Fitting a nanobody to glutaredoxin 2

The surface covered here belongs to glutaredoxin 2 from Zetaproteobacteria. It is made of loops and stretches of helix, with leucines, a methionine and two cysteines set among charged side chains. Every structure and outcome below is a computed prediction, and none has been measured.

Target: MSTTTPLLPHIQMMSRRDCCLCDDAGAVITAAAEQGWCTWESINVEQDKGLLLRYGMDVPVLVSEGEVLFKHRVTAEQLESALLEIADRGREAA

Starting nanobody: QVQLQESGGGLVQAGGSLRLSCAASGTIISSADNGWYRQAPGKEREFVAAIFSSGITVYADSVKGRFTISRDNAKNTVYLQMNSLKPEDTAVYYCAVRVSSRSTNEPKSYWGQGTQVTVSS

Here is the predicted structure of the unmutated complex.
Amino acid sequence: MSTTTPLLPHIQMMSRRDCCLCDDAGAVITAAAEQGWCTWESINVEQDKGLLLRYGMDVPVLVSEGEVLFKHRVTAEQLESALLEIADRGREAA
Amino acid sequence: QVQLQESGGGLVQAGGSLRLSCAASGTIISSADNGWYRQAPGKEREFVAAIFSSGITVYADSVKGRFTISRDNAKNTVYLQMNSLKPEDTAVYYCAVRVSSRSTNEPKSYWGQGTQVTVSS
């Protein structure tokens, strides 16, 4: 048995400057992270034209390990459910 | 209500140029993402170019270097300058505007009626 704690889910939020929905989603993710449910980072897609083309009209896009979890909006309840599923998959795979 | 009116299409010989215009009303294009799409007969609509609210532009590989998207905020109009036209550029061109705000349940895409571009060899 490993003595390390399980890794927390990590969320990459694809975002843009002047994006009110991104601000709203960021607040939801911040609250989850403060409760210890995840780590996260905001990725400004405007700094990479490939990301901008892929995600720019859909921001915010929440991605974990290459999988899109949510687009546009997320509630705290939706995020918590998704994070629990990711954590459960990680424990079972280990 | 958001309305988009494309103009500037027509028949042109290969190697020629056209400038498409998309006049918008009911939204402010500088605060939205704006794009051009095209659809040839029997094919799916495909992305051509976009100008984001930030002013950053992106292009499909097939048009990069030949087409330029721009906008005139004072006229609330988006343009597509098409140079070095090829027969494979023949299509109906659609202007699109994507609006996102807290007042909508999801981002909204608005489309014009389209303008025909025909490039003859």
């Amino acid at each position: 048995m490993s003595t390390t704690t399980p890794l927390l889910p990590h969320i990459q939020m694809m975002s843009r400057r002047d994006c009110c929905l991104c601000d709203d989603a960021g607040a939801v993710i911040t609250a989850a992270a403060e409760q210890g449910w995840c780590t996260w980072e905001s990725i400004n897609v405007e700094q990479d034209k490939g990301l901008l083309l892929r995600y720019g009209m859909d921001v915010p896009v929440l991605v974990s390990e290459g999988e899109v979890l949510f687009k546009h909006r997320v509630t705290a309840e939706q995020l918590e459910s998704a994070l629990l599923e990711i954590a459960d998959r990680g424990r079972e795979a280990a | 209500q958001v309305q988009l009116q494309e103009s500037g299409g027509g028949l042109v010989q290969a190697g020629g140029s056209l400038r498409l215009s998309c006049a918008a009303s009911g939204t402010i294009i500088s605060s939205a993402d704006n794009g051009w799409y095209r659809q040839a007969p029997g094919k799916e609509r495909e992305f051509v170019a976009a100008i984001f609210s930030s002013g950053i532009t992106v292009y499909a590989d097939s048009v990069k270097g030949r087409f330029t998207i721009s906008r005139d905020n004072a006229k609330n109009t988006v343009y597509l300058q098409m140079n070095s036209l090829k027969p494979e550029d023949t299509a109906v061109y659609y202007c699109a505007v994507r609006v996102s705000s807290r007042s909508t349940n999801e981002p909204k895409s608005y489309w014009g009626q389209g303008t025909q571009v025909t490039v003859s060899s």

Residues are numbered sequentially along each chain, not by an antibody scheme. The nanobody's CDR1 meets target R16 and M57, CDR2 lies across target E46, K49, L52 and M57, and CDR3 reaches target C20, D24, D58, H72 and R73. Each variant is built on the running best and compared with it, beginning with the starting nanobody.

1. Between the starting nanobody and the T104Y variant, the better predicted binder is the variant. This CDR3 position makes a backbone hydrogen bond to target R73 with either side chain. The aromatic ring adds no clear contact, so the gain is unexplained. T104Y joins the running best.

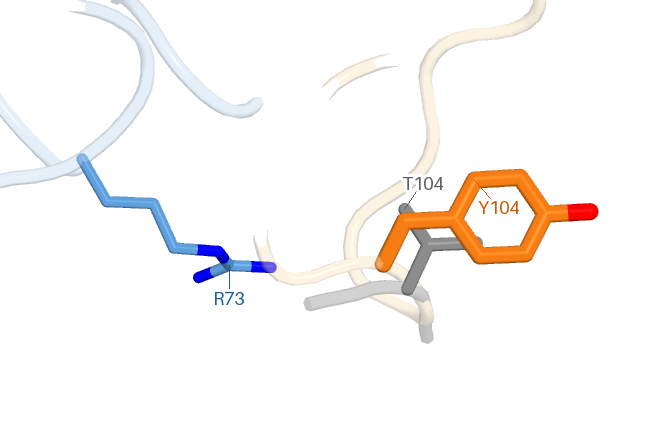
T104Y beside target R73, with the old side chain in gray, the new one in orange and the target in blue. The close-ups each come from a single predicted structure, whose polar contacts are dashed; only those that persist from model to model count as bonds in the text.

2. With N105H, the modelled interface is likely worse than that of the running best. Histidine keeps the backbone hydrogen bond that this CDR3 asparagine makes to target R73, so the contacts offer no reason for the decline. The variant is dropped.

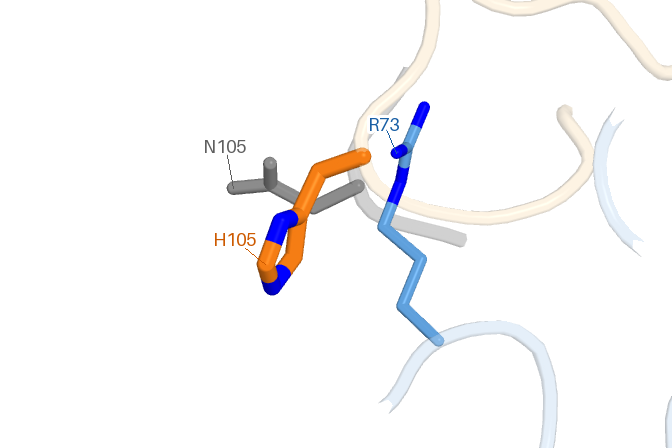
N105H beside target R73.

3. Predicted binding with S100Q/N105H/P107L, all in CDR3, worsens. Binder S100 only grazes target L21, whereas glutamine lies against target C19 and L21 and hydrogen-bonds to the backbone of C20, L21 and V59. Binder H105 gains a hydrogen bond to target D24, and L107 rests on target H72 as proline did.

Meanwhile, binder R102 shifts toward target D18, giving up its salt bridge to D24 and its packing on C20. That may outweigh the new contacts, but no single replacement can be blamed, and none is kept.

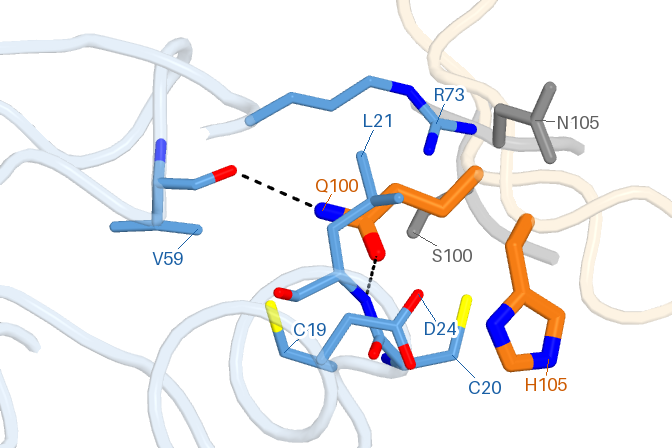
N105H and S100Q with target C19, C20, L21, D24, V59 and R73, the old binder overlaid on the new pose.

4. In silico, P107L alone should sharply lower affinity. The proline rests against target H72, and with leucine no reliable binding arrangement emerges. Proline restricts its own backbone, so it may hold CDR3 in a shape that suits the target. It stays.

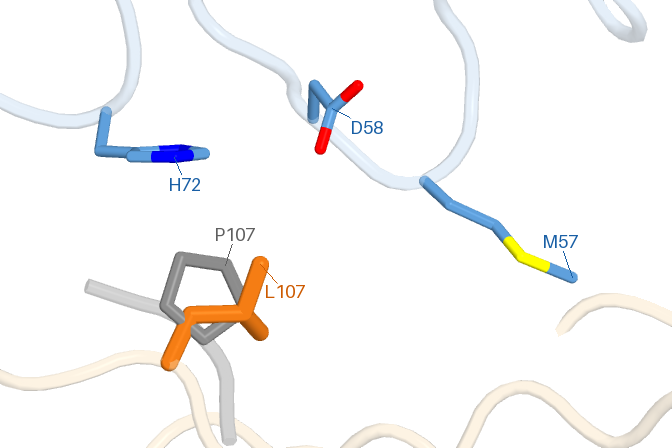
P107L near target M57, D58 and H72, overlaid on the earlier design's pose.

5. After D33S, the predicted interface is far less stable. This CDR1 aspartate forms a salt bridge with target R16 and touches M57, while the serine variant cannot be placed on the target with confidence. Serine is shorter and uncharged, which makes the lost charge pair a likely cause. D33 stays.

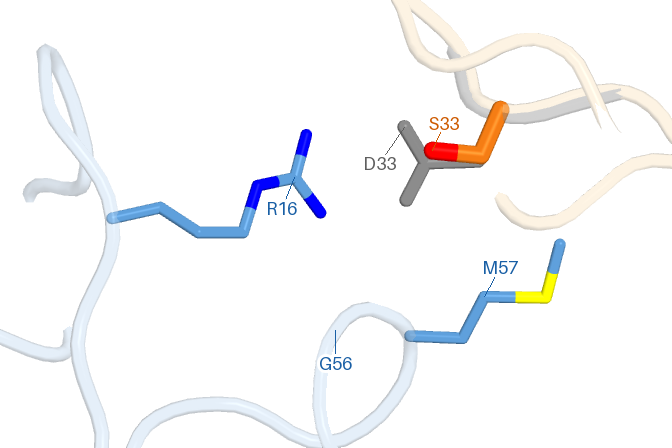
D33S near target R16, G56 and M57, overlaid on the earlier design's pose.

6. Of the running best and the I56L/S100Q/N105H variant, the variant is expected to bind better. In CDR2, leucine covers target E46 and L52 just as isoleucine did. Binder Q100 reaches further than serine, lying against target C20 and L21 and hydrogen-bonding to the backbone of V59, while H105 keeps the backbone bond to target R73.

Binder R102 holds on to target D24 and adds a bond to the C20 backbone, and binder S53 switches from target R16 to D18. The glutamine's reach is an appealing explanation, but the credit belongs to the set. All three replacements are carried forward.

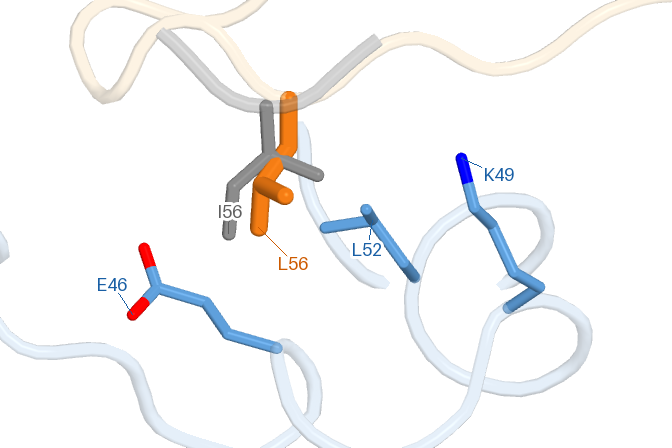
I56L with target E46, K49 and L52.

7. With V58Y, the modelled fit is likely far worse than that of the running best. This CDR2 valine nestles against target L52 and L53, and tyrosine leaves the complex without a dependable pose. A large ring may simply not fit on this snug hydrophobic patch. Valine stays.

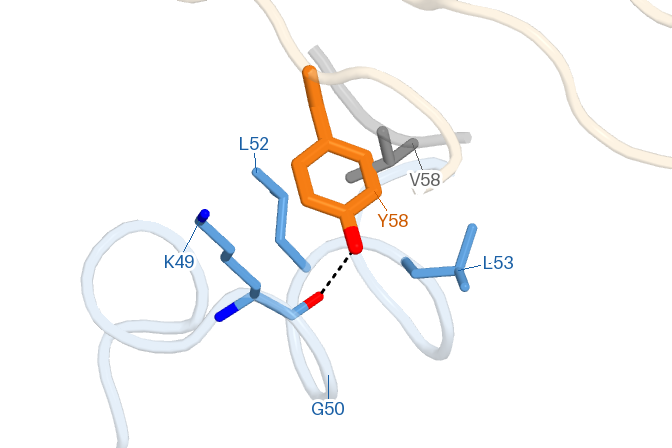
V58Y with target K49, G50, L52 and L53.

8. Predicted binding with D33E/T57E/Y59M worsens greatly, and no convincing complex forms. In the running best, binder D33 pairs with target R16, T57 makes a backbone hydrogen bond to target K49, and Y59 just brushes target L53. Glutamate keeps the charge at position 33 but is longer, which could misalign the salt bridge, although the two CDR2 replacements may also contribute. The set is dropped.

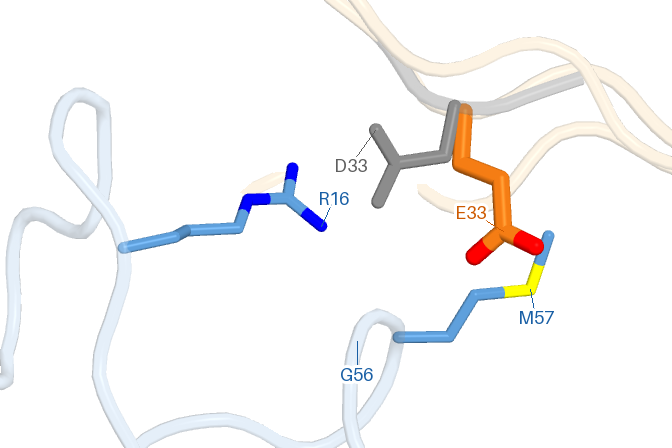
D33E near target R16, G56 and M57, overlaid on the earlier design's pose.

9. In silico, V99Y should leave affinity about where it is. Neither side chain at this CDR3 position makes lasting contact with the target, which may be why the extra bulk is tolerated. Binder S53 returns from target D18 to R16 and two packing contacts elsewhere lapse, with no evident net cost. The running best keeps V99.

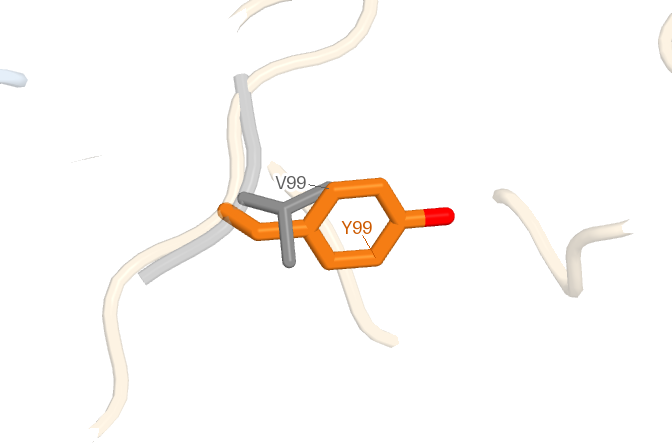
V99Y, with no target residue close enough to draw.

10. After Y59F, the modelled interface is about as stable as before. Both rings sit at the edge of the CDR2 contact and only skim target L53, so the tyrosine hydroxyl seems to contribute little. The replacement is not adopted.

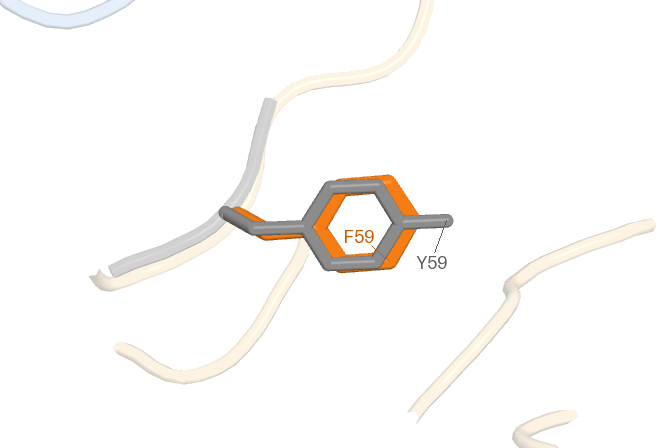
Y59F, with no target residue near enough to show.

11. D33S returns on the current running best, and of the two, the running best is by far the better predicted binder. Once more, removing the aspartate that pairs with target R16 and touches M57 leaves no trustworthy pose. The contacts gained since the earlier attempt apparently cannot compensate, and D33 stays.

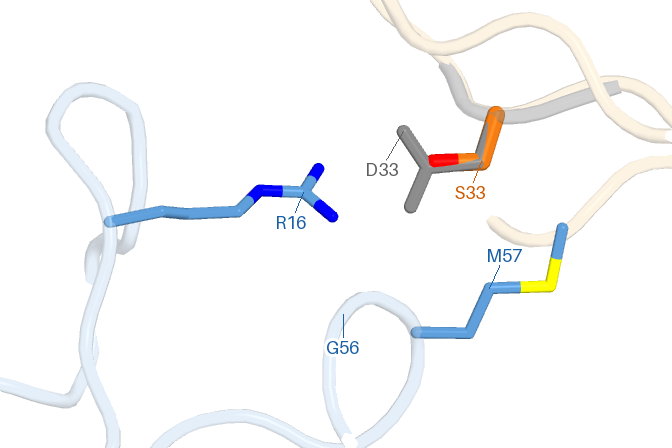
D33S with target R16, G56 and M57, superimposed on the earlier design's pose.

12. With V58I, the computed interface is likely worse than that of the running best. Isoleucine still sits on target L52 and L53, while binder Q100 gains a bond to the target L21 backbone and binder S53 loses its bond to target D18. Taken with the tyrosine result, this suggests that even one extra carbon crowds the site. Valine stays.

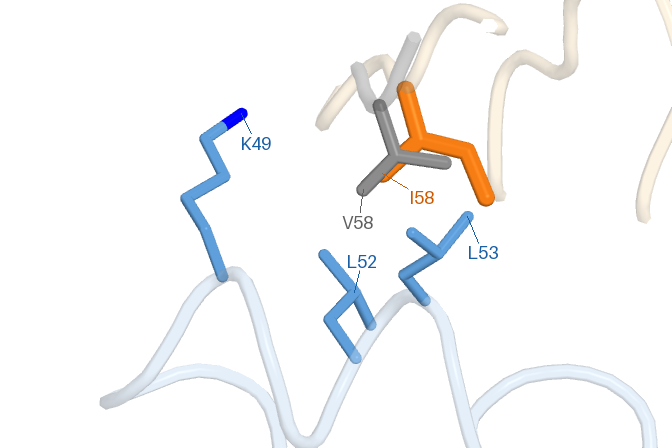
V58I with target K49, L52 and L53.

13. Predicted binding with P107S worsens. Serine leaves target H72 for L21, binder R98 loses its salt bridge to target D58, and binder Q100 loses its bond to the target V59 backbone. CDR2 picks up contacts with target R16, E46 and M57 while losing D18. The changes along CDR3 fit the idea that proline organizes the loop, and it is retained.

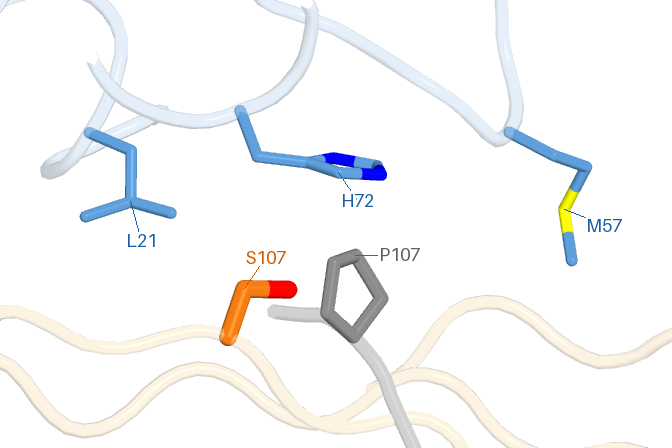
P107S with target L21, M57 and H72.

14. In silico, P107T should lower affinity. Threonine also abandons target H72 and makes only glancing contact with L21. The same CDR3 links to target D58 and V59 disappear, and binder R98 ends up near target R16, positive charge beside positive charge, despite new bonds to the target backbone. With leucine, serine and threonine all falling short, the proline ring itself seems to matter. P107 stays.

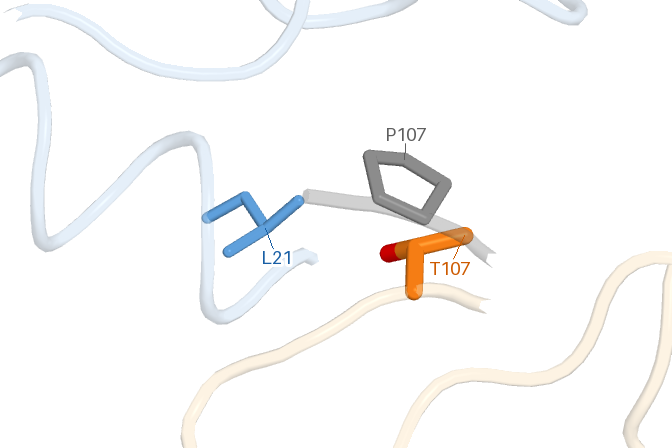
P107T beside target L21, the old binder overlaid on the new pose.

15. After T57D, the predicted interface is roughly as stable as before. Aspartate keeps this CDR2 position's backbone hydrogen bond to target K49 and adds a salt bridge to the same lysine. Surface charge pairs often gain little because they compete with water, and binder D33 and Q100 each lose a packing contact as well. The running best keeps T57.

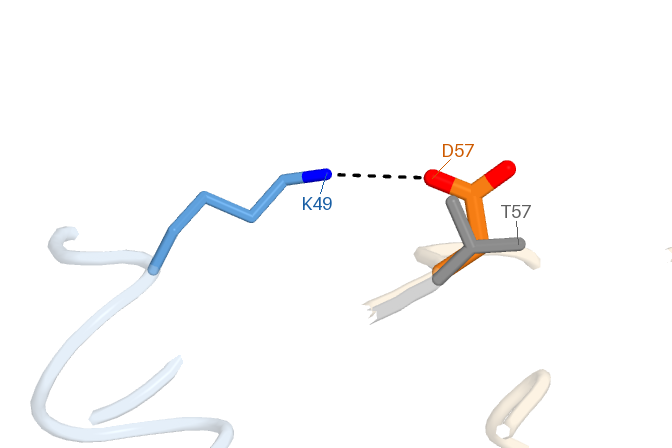
T57D beside target K49.

16. Between the running best and the G35P variant, the better predicted binder is the variant. Glycine at this CDR1 position has no side chain and no steady contact, whereas proline presses against target M57. Binder framework residue F47 now touches that methionine too. The ring probably fills a gap around a hydrophobic side chain, and it may also stiffen the backbone. G35P is carried forward.

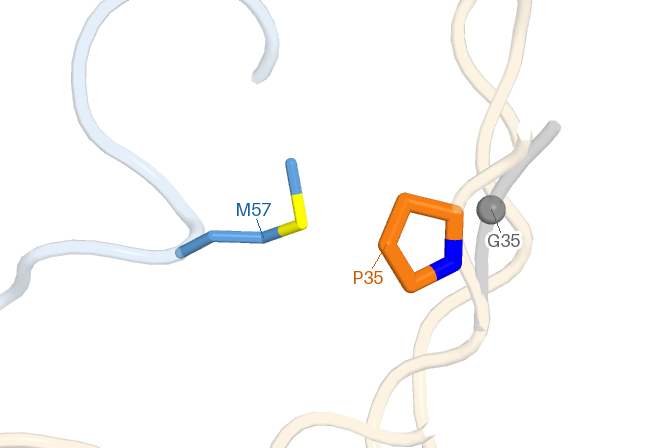
G35P beside target M57.

17. With H105Y, the modelled interface is likely on a par with that of the running best. Histidine and tyrosine both lie against target R73 and keep the backbone hydrogen bond to it, so either flat ring appears to serve. H105 stays.

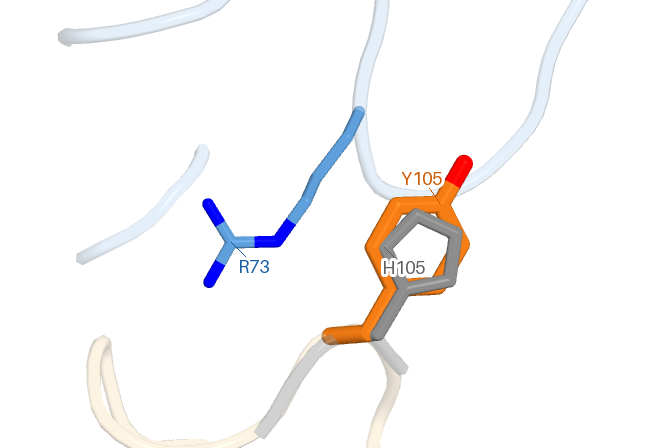
H105Y beside target R73.

18. Predicted binding with R102K holds. Lysine preserves this CDR3 position's salt bridge to target D24, its packing on C20 and its backbone bond to R73, losing only a hydrogen bond to the C20 backbone. A long, positive side chain seems to be enough. The running best keeps R102.

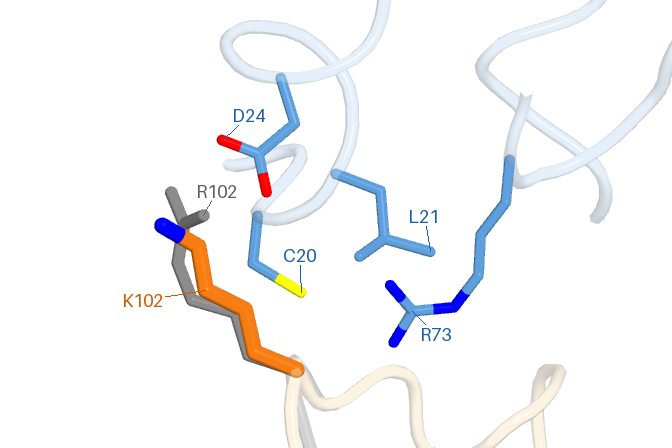
R102K with target C20, L21, D24 and R73.

The best design overall carries G35P/I56L/S100Q/T104Y/N105H. It has a confidently modelled interface and is predicted to bind far better than the starting nanobody.

Final nanobody: QVQLQESGGGLVQAGGSLRLSCAASGTIISSADNPWYRQAPGKEREFVAAIFSSGLTVYADSVKGRFTISRDNAKNTVYLQMNSLKPEDTAVYYCAVRVQSRSYHEPKSYWGQGTQVTVSS

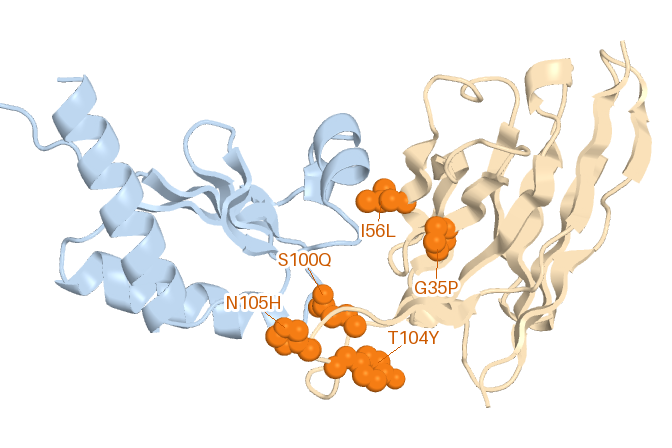
The whole final complex, with the target in pale blue, the binder in pale orange and the side chains that differ from the start as orange spheres.

For this target, the predictions favor close packing around its M57, supplied by binder P35, F47, A50 and F52, and a compact valine at binder position 58 against target L52 and L53. Around that hydrophobic center, they favor aspartate at binder 33 for target R16 and either arginine or lysine at binder 102 for target D24. Binder R98 pairs with target D58, though it is never varied itself.

In CDR3, the predictions favor proline at 107 against target H72, tyrosine at 104 and an intact run of backbone hydrogen bonds to target R73. Binder Q100, which reaches the target backbone, helps only as part of a tested set with L56 and H105, and histidine at 105 is unfavorable when introduced alone. Binder positions 57, 59 and 99 tolerate the single replacements tried but gain nothing from them. The changes to avoid are removing the charge at 33, enlarging 58 and replacing the proline at 107.